Antibody mutations against a WXG100 family type VII secretion target

Target sequence: MNNTRRKAIKQTIDRFDSIRKKLEELVADVESIKSDVEDIQWEEEEYRDNMPENLQGSERYDKADNACTNLSDAVDALDDMIGALDFDFGDVTTYLEEAME

Starting antibody, with heavy (H:) and light (L:) chains each numbered sequentially: VH: EVQLQESGPSLVKPSQTLSLTCSVTGDSSSIVLWSWIRKFPGNKLEYMGYISDEGNTYYHPSLKSRISITRDTSKNQYYLQLNSVTTEDTATYYCASGNARVWGAGTTVTVSS VL: DIVLTQSPATLSVTPGDSVSLSCRASQSVEKYLHWYQQKSHESPRLLIKYATSRVSGIPSRFSGSGSGTDFTLSINSVETEDFGMYFCQQSKERPLTFGGGTKLEIK

All structures and effects here come from computer prediction, and real binding may differ.

Step 1. H:Gly98 grazes target Glu46, and L:Ser91 grazes target Trp42. What happens when H:G98K and L:S91M are made together?

Prediction: The pair is expected to hurt. L:Met91 rests against Trp42, but H:Lys98 finds no stable partner, and H:Glu54 loses its salt bridge to target Arg60. The larger side chains may disturb neighbouring loops.

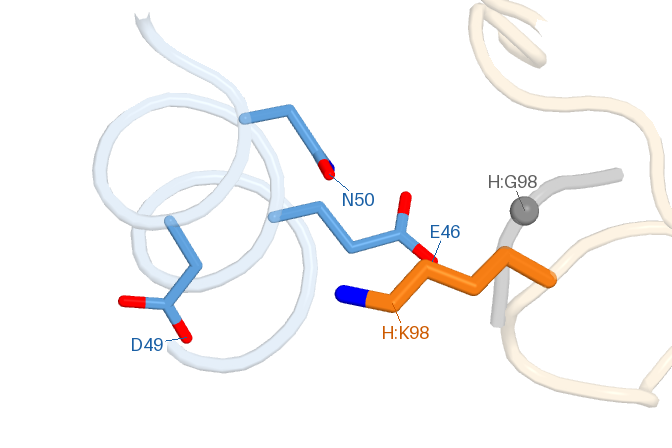
H:G98K near target Glu46, Asp49 and Asn50, with the old side chain gray, the new one orange and target residues blue. Each close-up shows one of several predicted models, with close polar atoms joined by dashes; the description keeps to bonds found in a majority of the models.

Step 2. Framework residue L:Lys49 hydrogen-bonds to target Ser35, lies against Trp42 and forms a salt bridge with Asp39. How does L:K49R fare?

Prediction: Predicted binding is reduced. Arginine keeps these partners and adds a salt bridge to target Glu38, but L:Tyr32 loses its hydrogen bond to target Glu45. The bulkier group may shift the light chain.

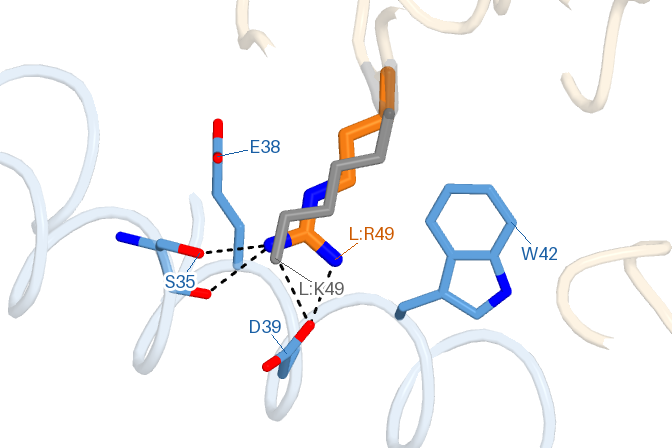
L:K49R with target Ser35, Glu38, Asp39 and Trp42.

Step 3. H:Asn56 touches target Pro52, while H:Asn99 sits against target Trp42 and Glu46. What follows from H:N56L plus H:N99F?

Prediction: Predicted binding is essentially unchanged. Both hydrophobic replacements keep their partners. The H:Phe99 backbone gains a hydrogen bond to Glu46, perhaps offset by H:Tyr50 losing its bond to target Asn50.

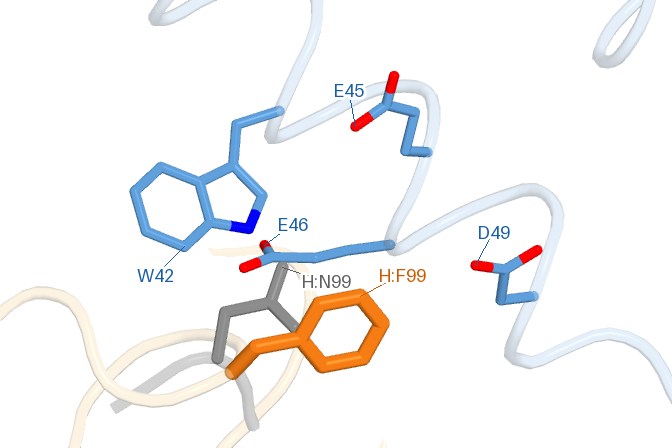
H:N99F with target Trp42, Glu45, Glu46 and Asp49.

Step 4. H:Tyr50 touches and hydrogen-bonds to target Asn50, and H:Gly98 lies near target Glu46. What do H:Y50D and H:G98E do?

Prediction: They are expected to hurt badly, and the antibody cannot be placed reliably. Added negative charge facing an acidic surface is a plausible cause, though neither mutation is tested alone.

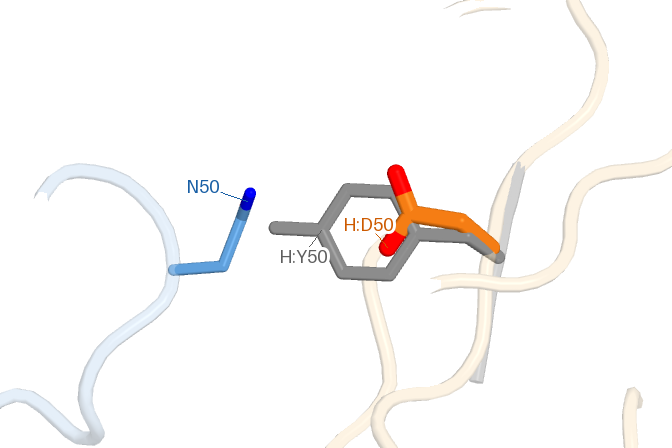
H:Y50D overlaid on the earlier pose, beside target Asn50.

Step 5. L:Tyr32 and L:Tyr50 both hydrogen-bond to target Glu45, and L:Tyr50 also bonds to the backbone of target Trp42. What is the effect of L:Y32W with L:Y50F?

Prediction: Predicted binding is reduced, with no dependable pose. Both positions stay aromatic but lose their hydroxyls, suggesting that at least one of those hydrogen bond donors matters.

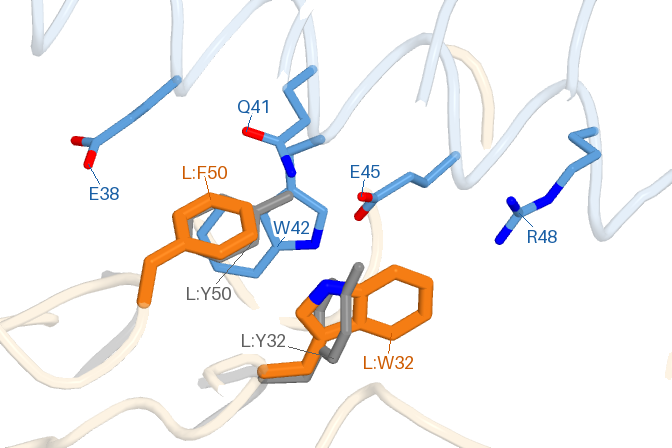
L:Y50F and L:Y32W with target Glu38, Gln41, Trp42, Glu45 and Arg48.

Step 6. L:Lys49 links target Ser35, Asp39 and Trp42. How does L:K49Y compare with the reference, still the starting antibody?

Prediction: Predicted binding is sharply reduced, and the pose becomes uncertain. Tyrosine cannot form the salt bridge to Asp39, and its rigid ring may fit poorly where a slender chain lay.

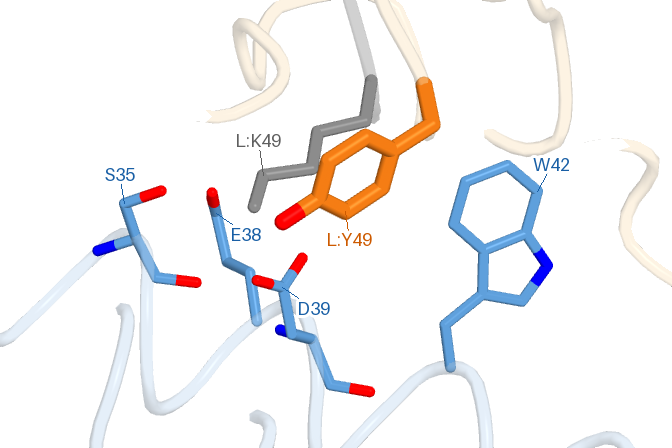
L:K49Y overlaid on the earlier pose, with target Ser35, Glu38, Asp39 and Trp42.

Step 7. H:Asn99, in CDR-H3, contacts target Trp42 and Glu46. What does H:N99D do?

Prediction: It is expected to hurt greatly, leaving no trustworthy pose. Aspartate has nearly the shape of asparagine, so repulsion from target Glu43 and Glu46 is the likely explanation.

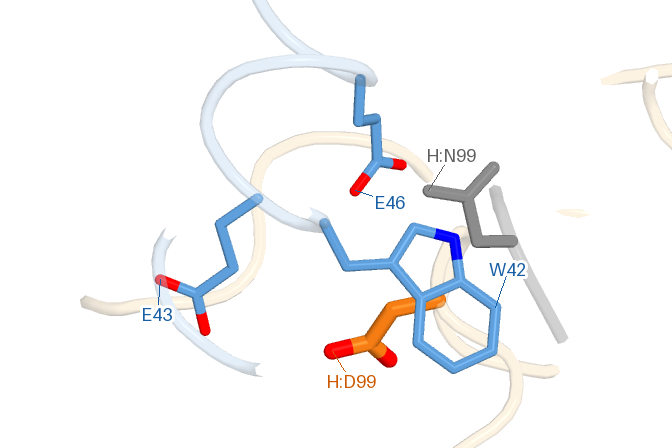
H:N99D overlaid on the earlier pose, with target Trp42, Glu43 and Glu46.

Step 8. H:Leu33 rests on target Glu46 and Asn50, and H:Tyr50 hydrogen-bonds to that same asparagine. What comes of H:L33N with H:Y50Q?

Prediction: The pair is expected to help and becomes the reference. Both new amides hydrogen-bond to Asn50, and H:Ser52 now touches it too. Neutral polar groups seem to suit this patch, although the credit cannot be divided.

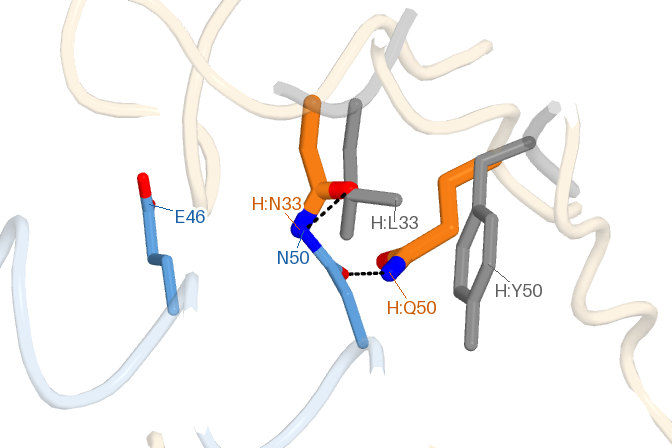
H:L33N and H:Y50Q with target Glu46 and Asn50.

Step 9. H:Val32, in CDR-H1, leans on target Glu46. What is the effect of H:V32H?

Prediction: Predicted binding stays about level, so valine remains. Histidine makes no lasting contact, which suggests that the valine contact contributes little.

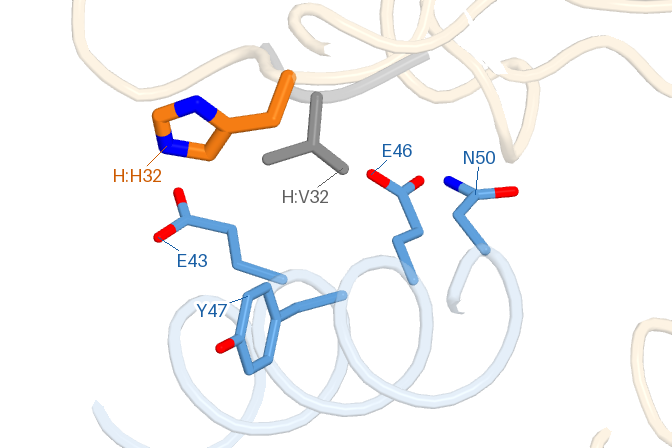
H:V32H with target Glu43, Glu46, Tyr47 and Asn50.

Step 10. With H:Val32 still against target Glu46, what does H:V32R do?

Prediction: Predicted binding is improved, and this becomes the reference. Arginine forms a salt bridge with target Glu44 and lies along Tyr47, while its backbone and H:Asn33 hydrogen-bond to target Glu43. Its reach and positive charge probably supply what valine and histidine lack.

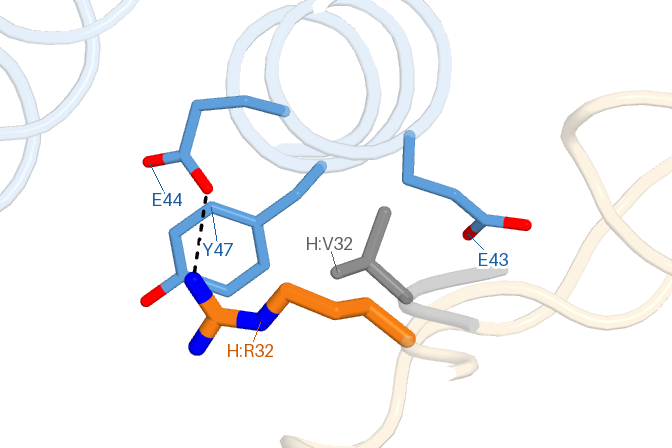
H:V32R with target Glu43, Glu44 and Tyr47, the old binder overlaid on the new pose.

Step 11. H:Ile31 only brushes target Glu43. How does H:I31L fare?

Prediction: It is expected to hurt. Leucine makes equally little contact, while H:Gln50 slips off target Glu46 and other contacts shift. The contacts at the mutated position do not explain the loss.

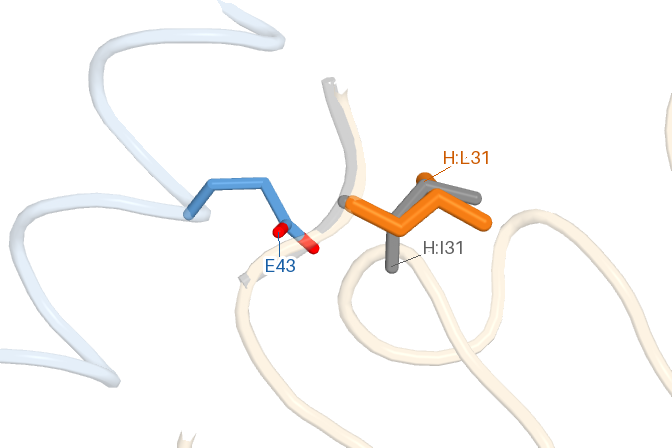
H:I31L beside target Glu43.

Step 12. H:Glu54 pairs with target Arg60 and hydrogen-bonds to Tyr47. L:Arg94 pairs with target Glu46 and contacts Asp49 and Asn50. What follows from H:E54D plus L:R94H?

Prediction: Predicted binding is improved, and both mutations join the reference. H:Asp54 keeps the Arg60 salt bridge, while L:His94 hydrogen-bonds to Glu46 and sits against Asp49 and Asn50. H:Ser52 gains a hydrogen bond to Asn50, and H:Asn99 gains one to the target Trp42 backbone. The shorter side chains may let the loops settle better, though either mutation could be responsible.

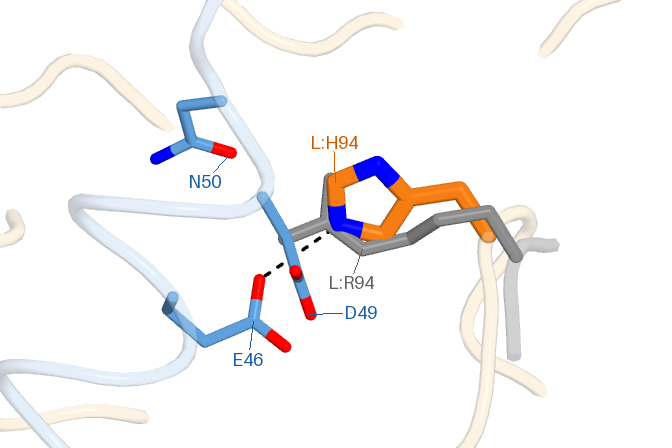
L:R94H with target Glu46, Asp49 and Asn50.

Step 13. H:Asn33 now hydrogen-bonds with target Glu43 and touches Glu46. What happens when H:N33L restores the original leucine?

Prediction: Predicted binding is greatly reduced. Leucine touches both glutamates, but the hydrogen bonds at this position vanish, as does the H:Asp54 salt bridge to target Arg60. The amide appears to anchor this version of the interface.

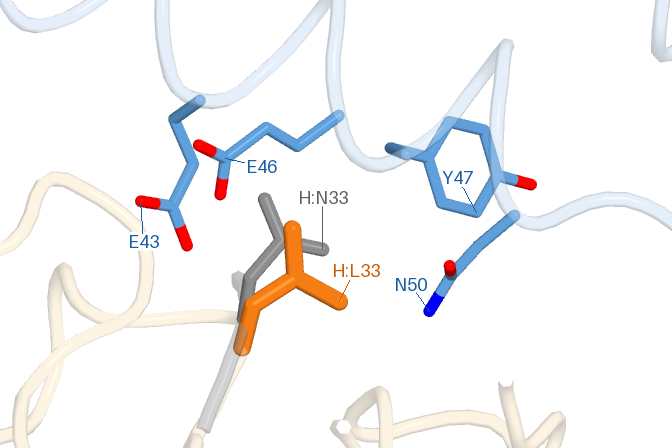
H:N33L with target Glu43, Glu46, Tyr47 and Asn50.

Step 14. Starting again from H:Asn33, bonded to target Glu43, what does H:N33G do?

Prediction: This is also expected to hurt severely. Glycine scarcely reaches Glu43, and H:Gln50 loses its hydrogen bond to target Asn50. Since leucine and glycine both fare poorly, the position probably needs polar bonding rather than simply more bulk or more room.

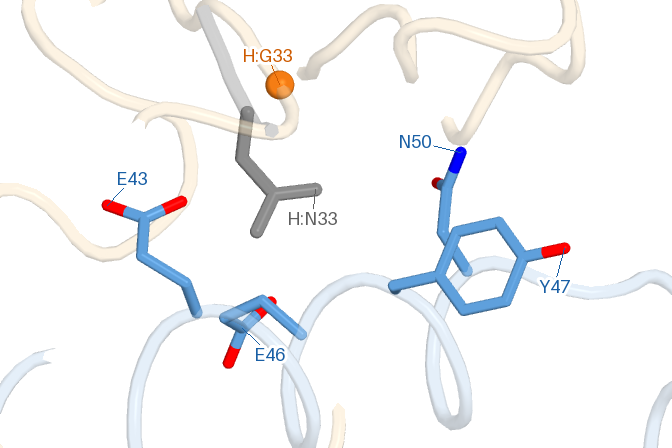
H:N33G with target Glu43, Glu46, Tyr47 and Asn50.

Step 15. H:Asp54 touches target Tyr47 and pairs with Arg60, while L:Lys49 engages target Ser35, Glu38, Asp39 and Trp42. What do H:D54Y and L:K49R do together?

Prediction: Predicted binding is strongly reduced. L:Arg49 keeps the same partners, but H:Tyr54 lies against Arg60 without a salt bridge. Losing that charge pair may contribute, though L:K49R is already unfavourable alone in step 2.

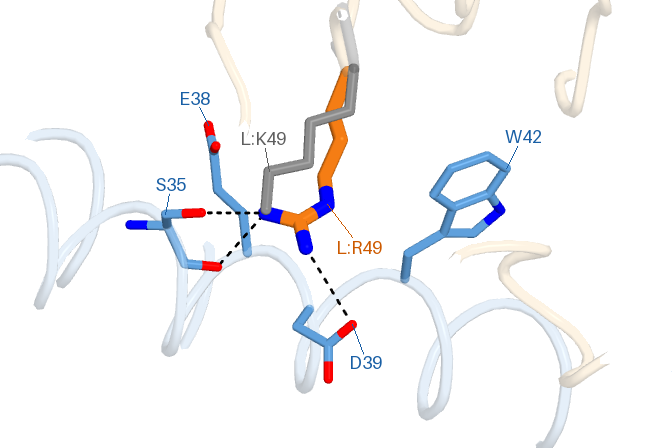
L:K49R with target Ser35, Glu38, Asp39 and Trp42.

The best design is the reference from step 12, carrying H:V32R, H:L33N, H:Y50Q, H:E54D and L:R94H. Its predicted binding is greatly improved over the start, with moderate confidence in the modelled interface.

Final sequence: VH: EVQLQESGPSLVKPSQTLSLTCSVTGDSSSIRNWSWIRKFPGNKLEYMGQISDDGNTYYHPSLKSRISITRDTSKNQYYLQLNSVTTEDTATYYCASGNARVWGAGTTVTVSS VL: DIVLTQSPATLSVTPGDSVSLSCRASQSVEKYLHWYQQKSHESPRLLIKYATSRVSGIPSRFSGSGSGTDFTLSINSVETEDFGMYFCQQSKEHPLTFGGGTKLEIK

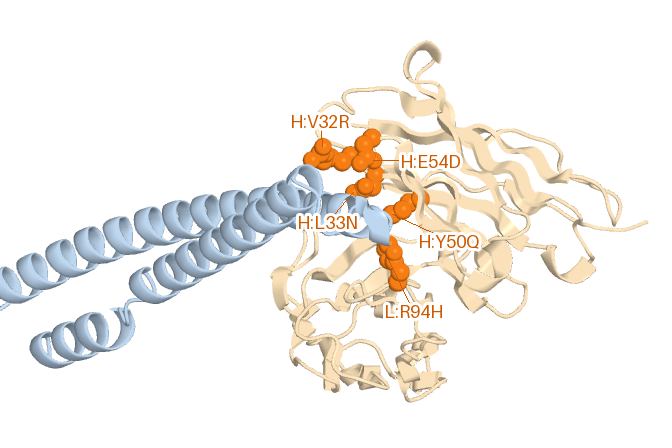
The final complex, with the target pale blue, the antibody pale orange and mutated side chains as orange spheres.

The predictions favor a binder that surrounds target Trp42 and meets the acidic helix around it with hydrogen bond donors and well-placed positive charges. On the light chain, that means L:Lys49 facing target Ser35 and Asp39, and tyrosines at L:32 and L:50 beside target Glu45. On the heavy chain, it means H:Arg32 reaching target Glu44, H:Asn33 bonding to target Glu43, and a neutral residue at H:99. Target Asn50 appears to suit polar neighbours such as H:Gln50 and L:His94, while target Arg60 offers a place for an acid at H:54.

The predictions argue against new acids facing the target's glutamates, bulkier residues at L:49, removing both light-chain tyrosine hydroxyls, and losing the H:Asn33 amide. Even conservative swaps such as H:I31L deserve caution.